Notes on a two-helix minibinder for an SLT-domain protein

The target is a transglycosylase SLT domain-containing protein from Candidatus Sungbacteria; such domains typically cut the sugar strands of bacterial cell walls. Everything below is computed: structures and outcomes alike are a model's predictions, and none was measured.

Target sequence: MDVKEFAERTAREAGLRPDLIQNLIRCESEWKLDAKGDNGASYGILQFKAPTFALFSKKYGLEDLEIENPYHQIELASLMIRDGYIIHWKNCGKKLGLIK

Starting design, a 68-residue minibinder: VELENYDTREEVEAGLVRTKAEFDAAMEAWSDAVDAGASKEEVKRLLKIGRDAHDRHMNAERQARRFD

In silico complex, binder last:
Amino acid sequence: MDVKEFAERTAREAGLRPDLIQNLIRCESEWKLDAKGDNGASYGILQFKAPTFALFSKKYGLEDLEIENPYHQIELASLMIRDGYIIHWKNCGKKLGLIK
Amino acid sequence: VELENYDTREEVEAGLVRTKAEFDAAMEAWSDAVDAGASKEEVKRLLKIGRDAHDRHMNAERQARRFD
């Protein structure tokens, strides 16, 4: 399953608008799987910072997730957004009207 | 970090709300500092605050299970 289709399906399974994660990915990285931002502090398709990825992976009991894997970033982000942690994408979230 | 003990459902429910707010605010402050290019020392200080807030919130979540 390609990454775009996975993002749409994963959003649906989390009870989110089907294009929410796709729109966030486009804003954060333009779908570049190995994007580096914020002086190298943010990585990948959804621009996770490594400490954030580790904290939430631990929170959800998914400590085998790898930040370099775009499918893992999509899965973790879906749980975070479902549970009210969209603030970790504050800039794009505001641009997309997901955050006040 | 020192972790709170909760003795009642009412106490743990209040603790969940408070510790989530503290965690969200601490992680936002850390992330904003990283994005603004703050010094390594300031980023390290803010990350510690965020990690400690996470531990307190996870503790509240763990203790809440006693009342399920």

The starting design was modelled with two helices against the target. On helix 1, Phe23 packed on target Phe56 and Tyr85, Met27 on target Leu55 and His88, and Trp30 on target Lys49 and Pro51. Lys20 lay against target Tyr85. Around them ran a charged rim: Glu28 and Asp32 formed salt bridges with target Lys90, and Asp35 formed one with target Lys49, although it also sat near the like-charged target Asp38. Ser31 hydrogen-bonded to target Lys49, which Val34 also touched. Helix 2 contributed Leu47 on target Pro51, His54 on target Leu55, and Glu61 in a salt bridge with target Lys59.

The first variant carried Lys48Arg + His54Phe, and its predicted binding was greatly improved over the starting design. His54 had packed only on target Leu55; Phe54 covered target Leu55 and Lys59. Phe23 also gained target Leu55, and Met58 gained target Lys59. Residue 48 had no steady target contact before or after. The larger, less polar ring at 54 probably helped, though the pair was not separated. Both substitutions were carried forward into the parent sequence.

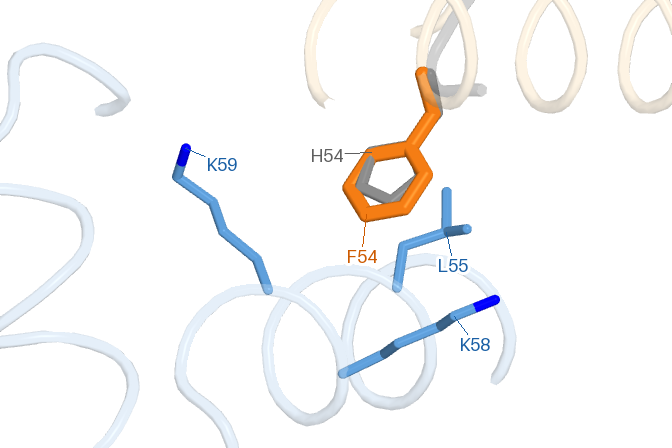
Close-up of His54Phe, with the old side chain in gray, the new one in orange, and target Leu55, Lys58 and Lys59 in blue. Dashes in these pictures mark polar contacts in a single prediction; only those that persist from model to model count as bonds in the text.

Next came Leu47Val + Met58Gln, which the calculation strongly disfavored. In the parent sequence, Leu47 packed on target Pro51 and Met58 on target Lys59. The model gave no reliable placement for the variant, so its contacts cannot be read. Valine is smaller than leucine and glutamine more polar than methionine, so either change may have weakened the packing. The parent sequence stood.

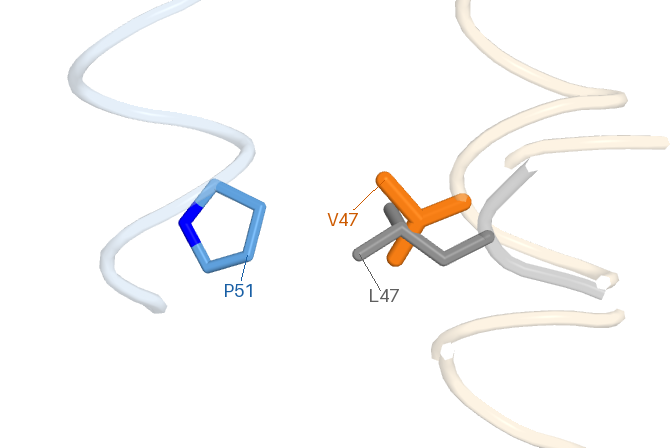
Close-up of Leu47Val, with target Pro51 drawn.

Lys20His + Leu47Glu left predicted binding essentially unchanged. The Lys20 side chain had hydrogen-bonded to the backbone of target Gly84 while packing on target Tyr85; His20 did both and also touched Gly84. Glu47 made only slight contact with target Pro51, where Leu47 had packed. Elsewhere, Asp24 gained target Ile87 and His57 gained target Tyr85, which may have offset that loss. Neither substitution was kept.

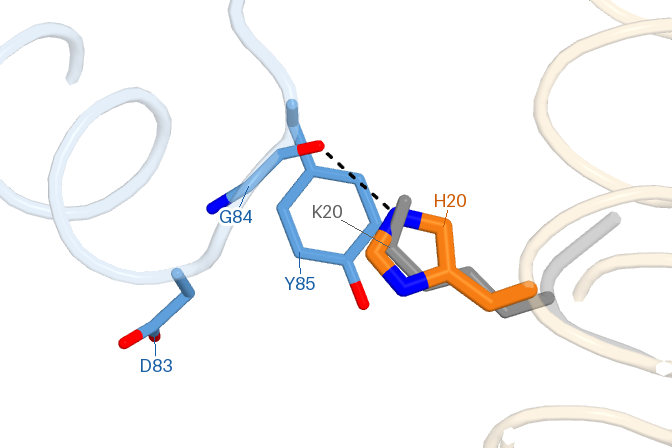
Close-up of Lys20His, with target Asp83, Gly84 and Tyr85 drawn.

With Phe54Met + Met58Asp, the variant again ranked about level with the parent sequence. Met54 held target Leu55 and Lys59 and added Phe56. Asp58 replaced Met58's packing on target Lys59 with a salt bridge. Arg51 gained target Leu55, while Phe23 lost it. The likely reason for so little change is that one nonpolar side chain replaced another at 54, and a negative charge suits a lysine. The parent sequence was retained.

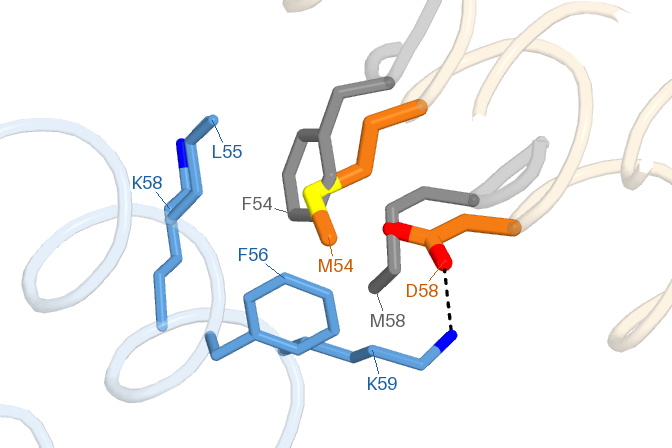
Close-up of Phe54Met and Met58Asp, with target Leu55, Phe56, Lys58 and Lys59 drawn.

Asp24Pro + Glu28Arg was computed to be highly unfavorable. Asp24 had only grazed target Tyr85 and Ile87, but Glu28 packed on target Ile87 and Lys90 and formed a salt bridge with Lys90. No dependable pose emerged for the variant. Proline tends to disrupt a helix, and arginine would bring positive charge towards a lysine; either could account for the drop. Neither substitution went forward.

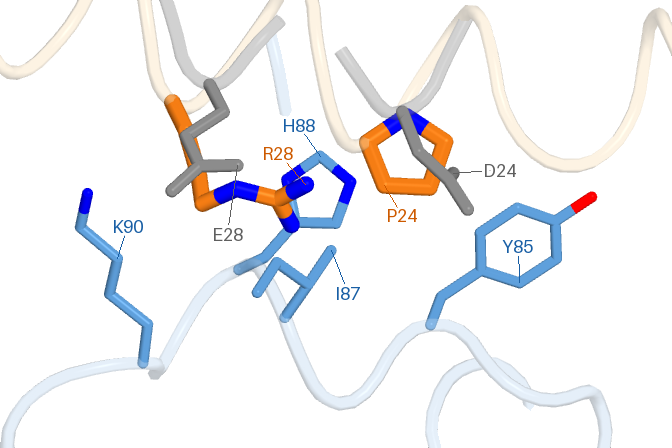
Close-up of Glu28Arg and Asp24Pro, the variant laid onto the earlier design's pose, with target Tyr85, Ile87, His88 and Lys90 drawn.

For Phe23Gln + Glu61Asp, predicted binding was sharply reduced. Phe23 had packed on target Leu55, Phe56 and Tyr85, and Glu61 had formed a salt bridge with target Lys59. The variant's placement was too uncertain to show what replaced them. A polar glutamine is probably a poor match for that largely nonpolar cluster; aspartate keeps the charge at 61 but is shorter. The parent sequence was unchanged.

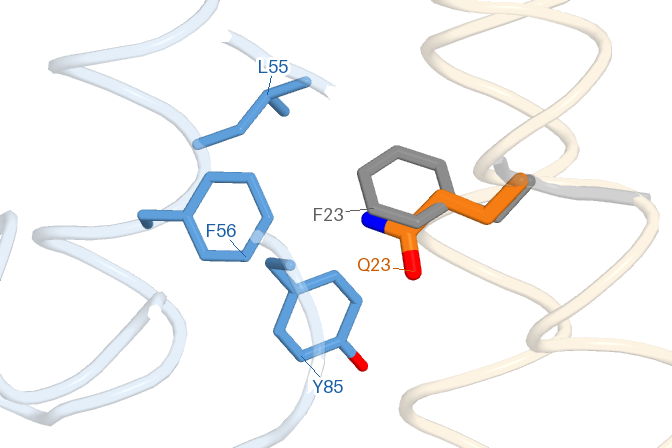
Close-up of Phe23Gln, the variant laid onto the earlier design's pose, with target Leu55, Phe56 and Tyr85 drawn.

Arg51Tyr + Phe54Gln also ranked far worse. Arg51 had made only slight contact with target Leu55, whereas Phe54 packed on both Leu55 and Lys59. The model was not confident of any new arrangement. Losing the nonpolar ring at 54 is a plausible cause, but the tyrosine at 51 cannot be excluded. Both substitutions were dropped.

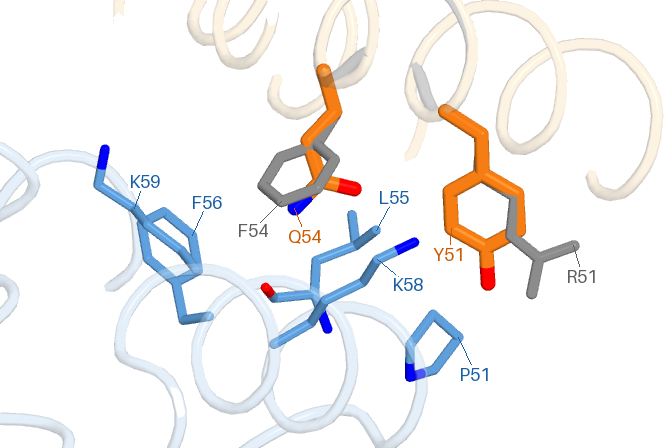
Close-up of Arg51Tyr and Phe54Gln, the variant laid onto the earlier design's pose, with target Pro51, Leu55, Phe56, Lys58 and Lys59 drawn.

Phe23Leu + Asp24Ser was strongly disfavored by the calculation, this time with a pose that could be read. Leu23 still packed on target Tyr85 but no longer on Leu55 or Phe56. Ser24 brushed Tyr85 and lost Asp24's light touch on Ile87. The hydrogen bond from the Lys20 side chain moved from the backbone of target Gly84 to that of Asp83. These shifts seem too modest to explain so large a fall. The parent sequence remained in place.

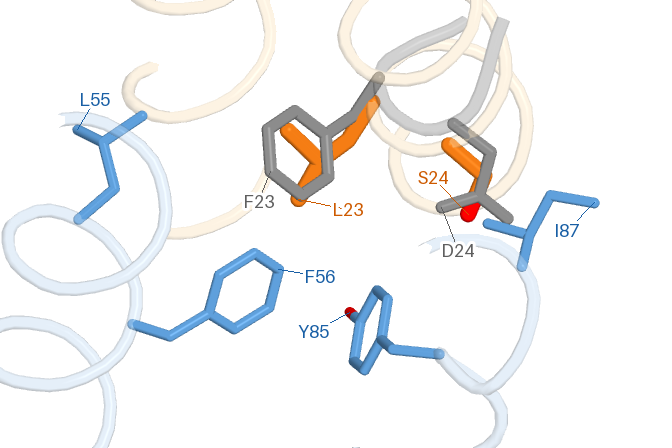
Close-up of Phe23Leu and Asp24Ser, with target Leu55, Phe56, Tyr85 and Ile87 drawn.

In Phe23Leu + Asp32Val, the same leucine was paired with a change at the charged rim, and predicted binding was again much reduced. Asp32 had formed a salt bridge with target Lys90, which an uncharged valine cannot make. That loss may well have mattered, but the variant had no trustworthy pose and the two substitutions were not tested apart. Neither was adopted.

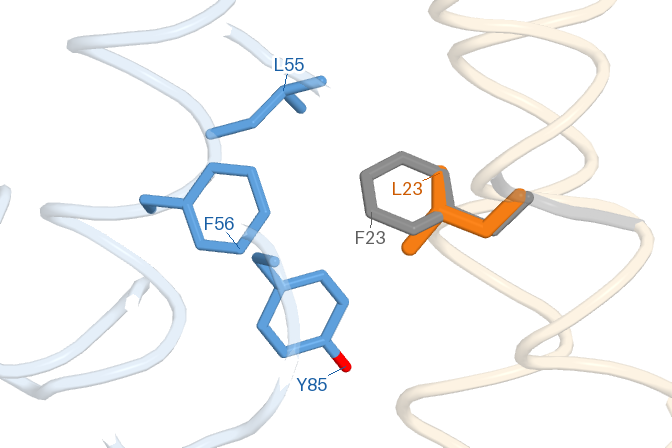
Close-up of Phe23Leu, the variant laid onto the earlier design's pose, with target Leu55, Phe56 and Tyr85 drawn.

Glu28Asn + Leu47Phe ranked worse than the parent sequence, though not drastically so. Asn28 kept a hydrogen bond to target Lys90 but lost the salt bridge and the packing on Ile87 and Lys90. Phe47 packed on target Pro51, as Leu47 had. The contacts point towards position 28, where a neutral side chain replaced a charged one facing a lysine. The parent sequence was kept.

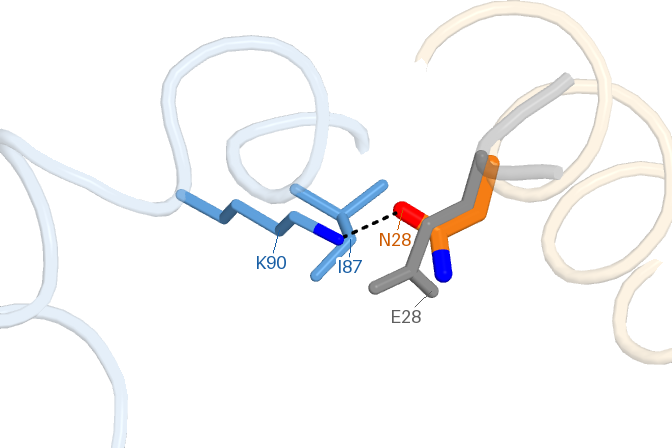
Close-up of Glu28Asn, with target Ile87 and Lys90 drawn.

Ser31Gly + Leu47Tyr was likewise expected to hurt, to a similar plain degree. Ser31 had hydrogen-bonded to target Lys49; Gly31, with no side chain to do so, only skimmed it. Tyr47 still packed on target Pro51. Arg51 now sat near target Lys58, a pairing of like charges. The lost hydrogen bond may explain part of the decline. Neither substitution was carried on.

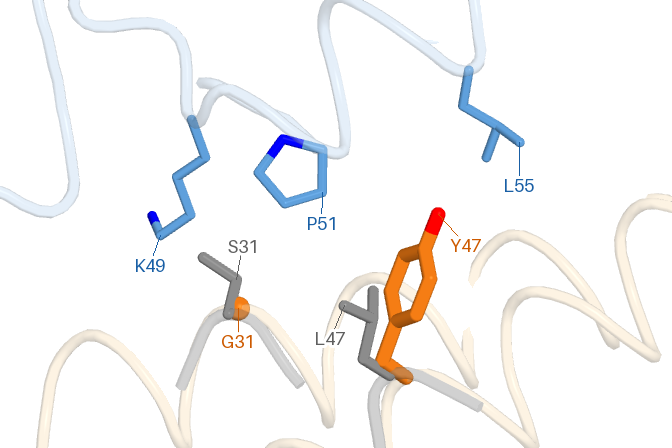
Close-up of Leu47Tyr and Ser31Gly, with target Lys49, Pro51 and Leu55 drawn.

Phe54Tyr + Met58Ile brought a large drop in predicted binding. In the parent sequence, Phe54 packed on target Leu55 and Lys59, and Met58 on Lys59. Tyrosine keeps the ring but adds a polar hydroxyl, while isoleucine stays nonpolar. Without a confident pose, the contacts do not explain why such moderate changes cost so much. The parent sequence carried on.

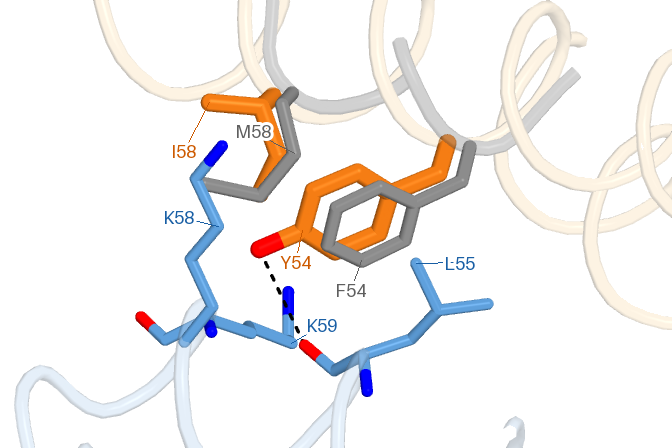
Close-up of Phe54Tyr and Met58Ile, with target Leu55, Lys58 and Lys59 drawn.

Trp30Arg + Asp35Ala was computed to be very unfavorable. Trp30 had packed on target Lys49 and Pro51, and Asp35 had formed a salt bridge with Lys49 despite lying close to target Asp38. The variant's pose was unreliable. Together the substitutions put a positive charge near Lys49 and remove a negative one, a likely reason for the loss. Both were set aside.

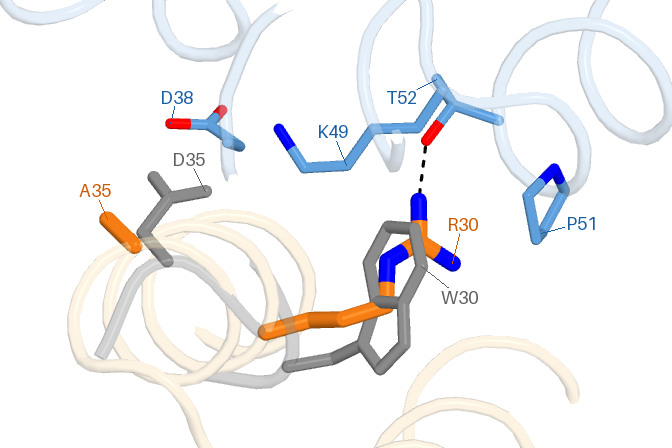
Close-up of Trp30Arg and Asp35Ala, with target Asp38, Lys49, Pro51 and Thr52 drawn.

Phe54Gln + Glu61Asn ranked far worse too. The parent's Phe54 packed on target Leu55 and Lys59, and Glu61 formed a salt bridge with that same lysine. Glutamine gives up the nonpolar ring and asparagine the charge, so both supports were probably weakened, although no firm pose was available to confirm it. The parent sequence was not altered.

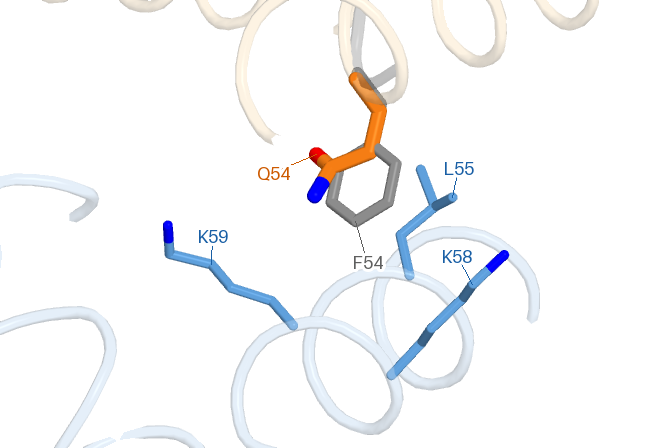
Close-up of Phe54Gln, the variant laid onto the earlier design's pose, with target Leu55, Lys58 and Lys59 drawn.

Phe23Leu + Leu47Phe improved predicted binding by a plain margin. Leu23 kept target Tyr85 but gave up Leu55 and Phe56. Phe47 held target Pro51 and reached Leu55, while Phe54 added Phe56. The backbone of Asp35 also gained a hydrogen bond to target Asn39. The larger ring at 47 may have compensated for the smaller side chain at 23. Both substitutions joined Lys48Arg and His54Phe in the parent sequence.

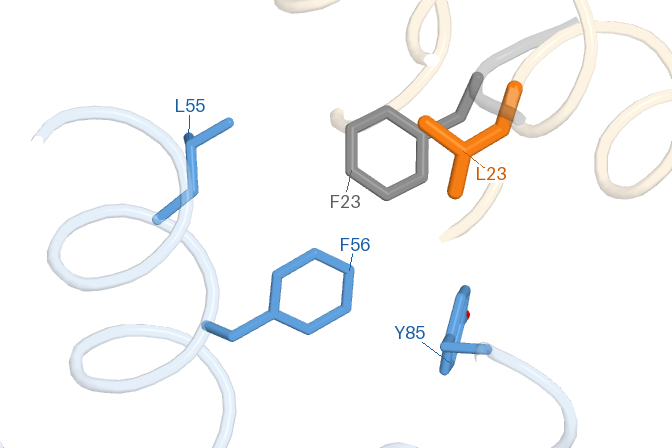
Close-up of Phe23Leu, with target Leu55, Phe56 and Tyr85 drawn.

Against this new parent, Met27Gln + Asp35Glu was predicted to bind far less well. Met27 had packed on target Leu55 and His88; Asp35 had paired with target Lys49 and made its backbone hydrogen bond to Asn39. The variant's pose could not be trusted. Glutamine's polarity probably suits the Leu55 side poorly, while glutamate keeps the charge on a longer side chain. The parent sequence was left as it was.

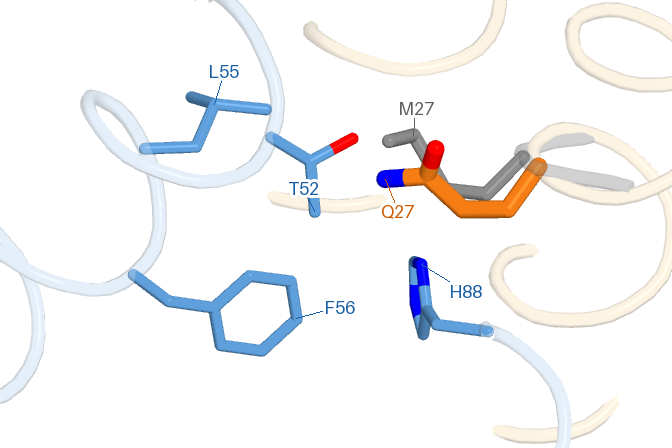
Close-up of Met27Gln, the variant laid onto the earlier design's pose, with target Thr52, Leu55, Phe56 and His88 drawn.

The best design overall therefore carried Lys48Arg, His54Phe, Phe23Leu and Leu47Phe. It ranked far better than the starting design, and its interface was modelled with confidence.

Best design: VELENYDTREEVEAGLVRTKAELDAAMEAWSDAVDAGASKEEVKRLFRIGRDAFDRHMNAERQARRFD

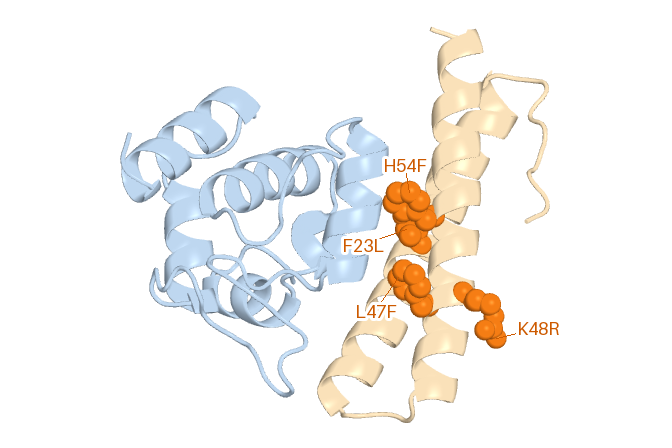
The whole final complex, with the target in pale blue, the binder in pale orange, and the side chains that differ from the start shown as orange spheres.

What the predictions favor is a nonpolar center held by a charged rim. Position 54 favors a nonpolar side chain over target Leu55 and Lys59: phenylalanine served well and methionine about equally, while both glutamine pairs and the one tyrosine pair fell far behind. Position 47, over target Pro51, favors phenylalanine when leucine is at 23, yet glutamate was tolerated in one pair. Leucine at 23 is favored only alongside Phe47; its other two pairings did badly, as did the glutamine pair. Met27 and Trp30 are best left alone on present evidence.

Around that center, target Lys49, Lys59 and Lys90 call for negative charge, supplied by Asp35, Glu61, and Glu28 with Asp32. Every variant that altered one of these four ranked worse, even when the charge was kept, though always with a second substitution present. Ser31 adds a useful hydrogen bond to Lys49. There is more freedom at 20, where histidine matched lysine, and at 58, where aspartate matched methionine. Arg48 touches nothing steadily, so its own effect is unknown. The predictions advise against proline at 24, positive charge facing Lys49 or Lys90, and polar side chains at 23, 27 or 54, with the caution that none of these was tested alone.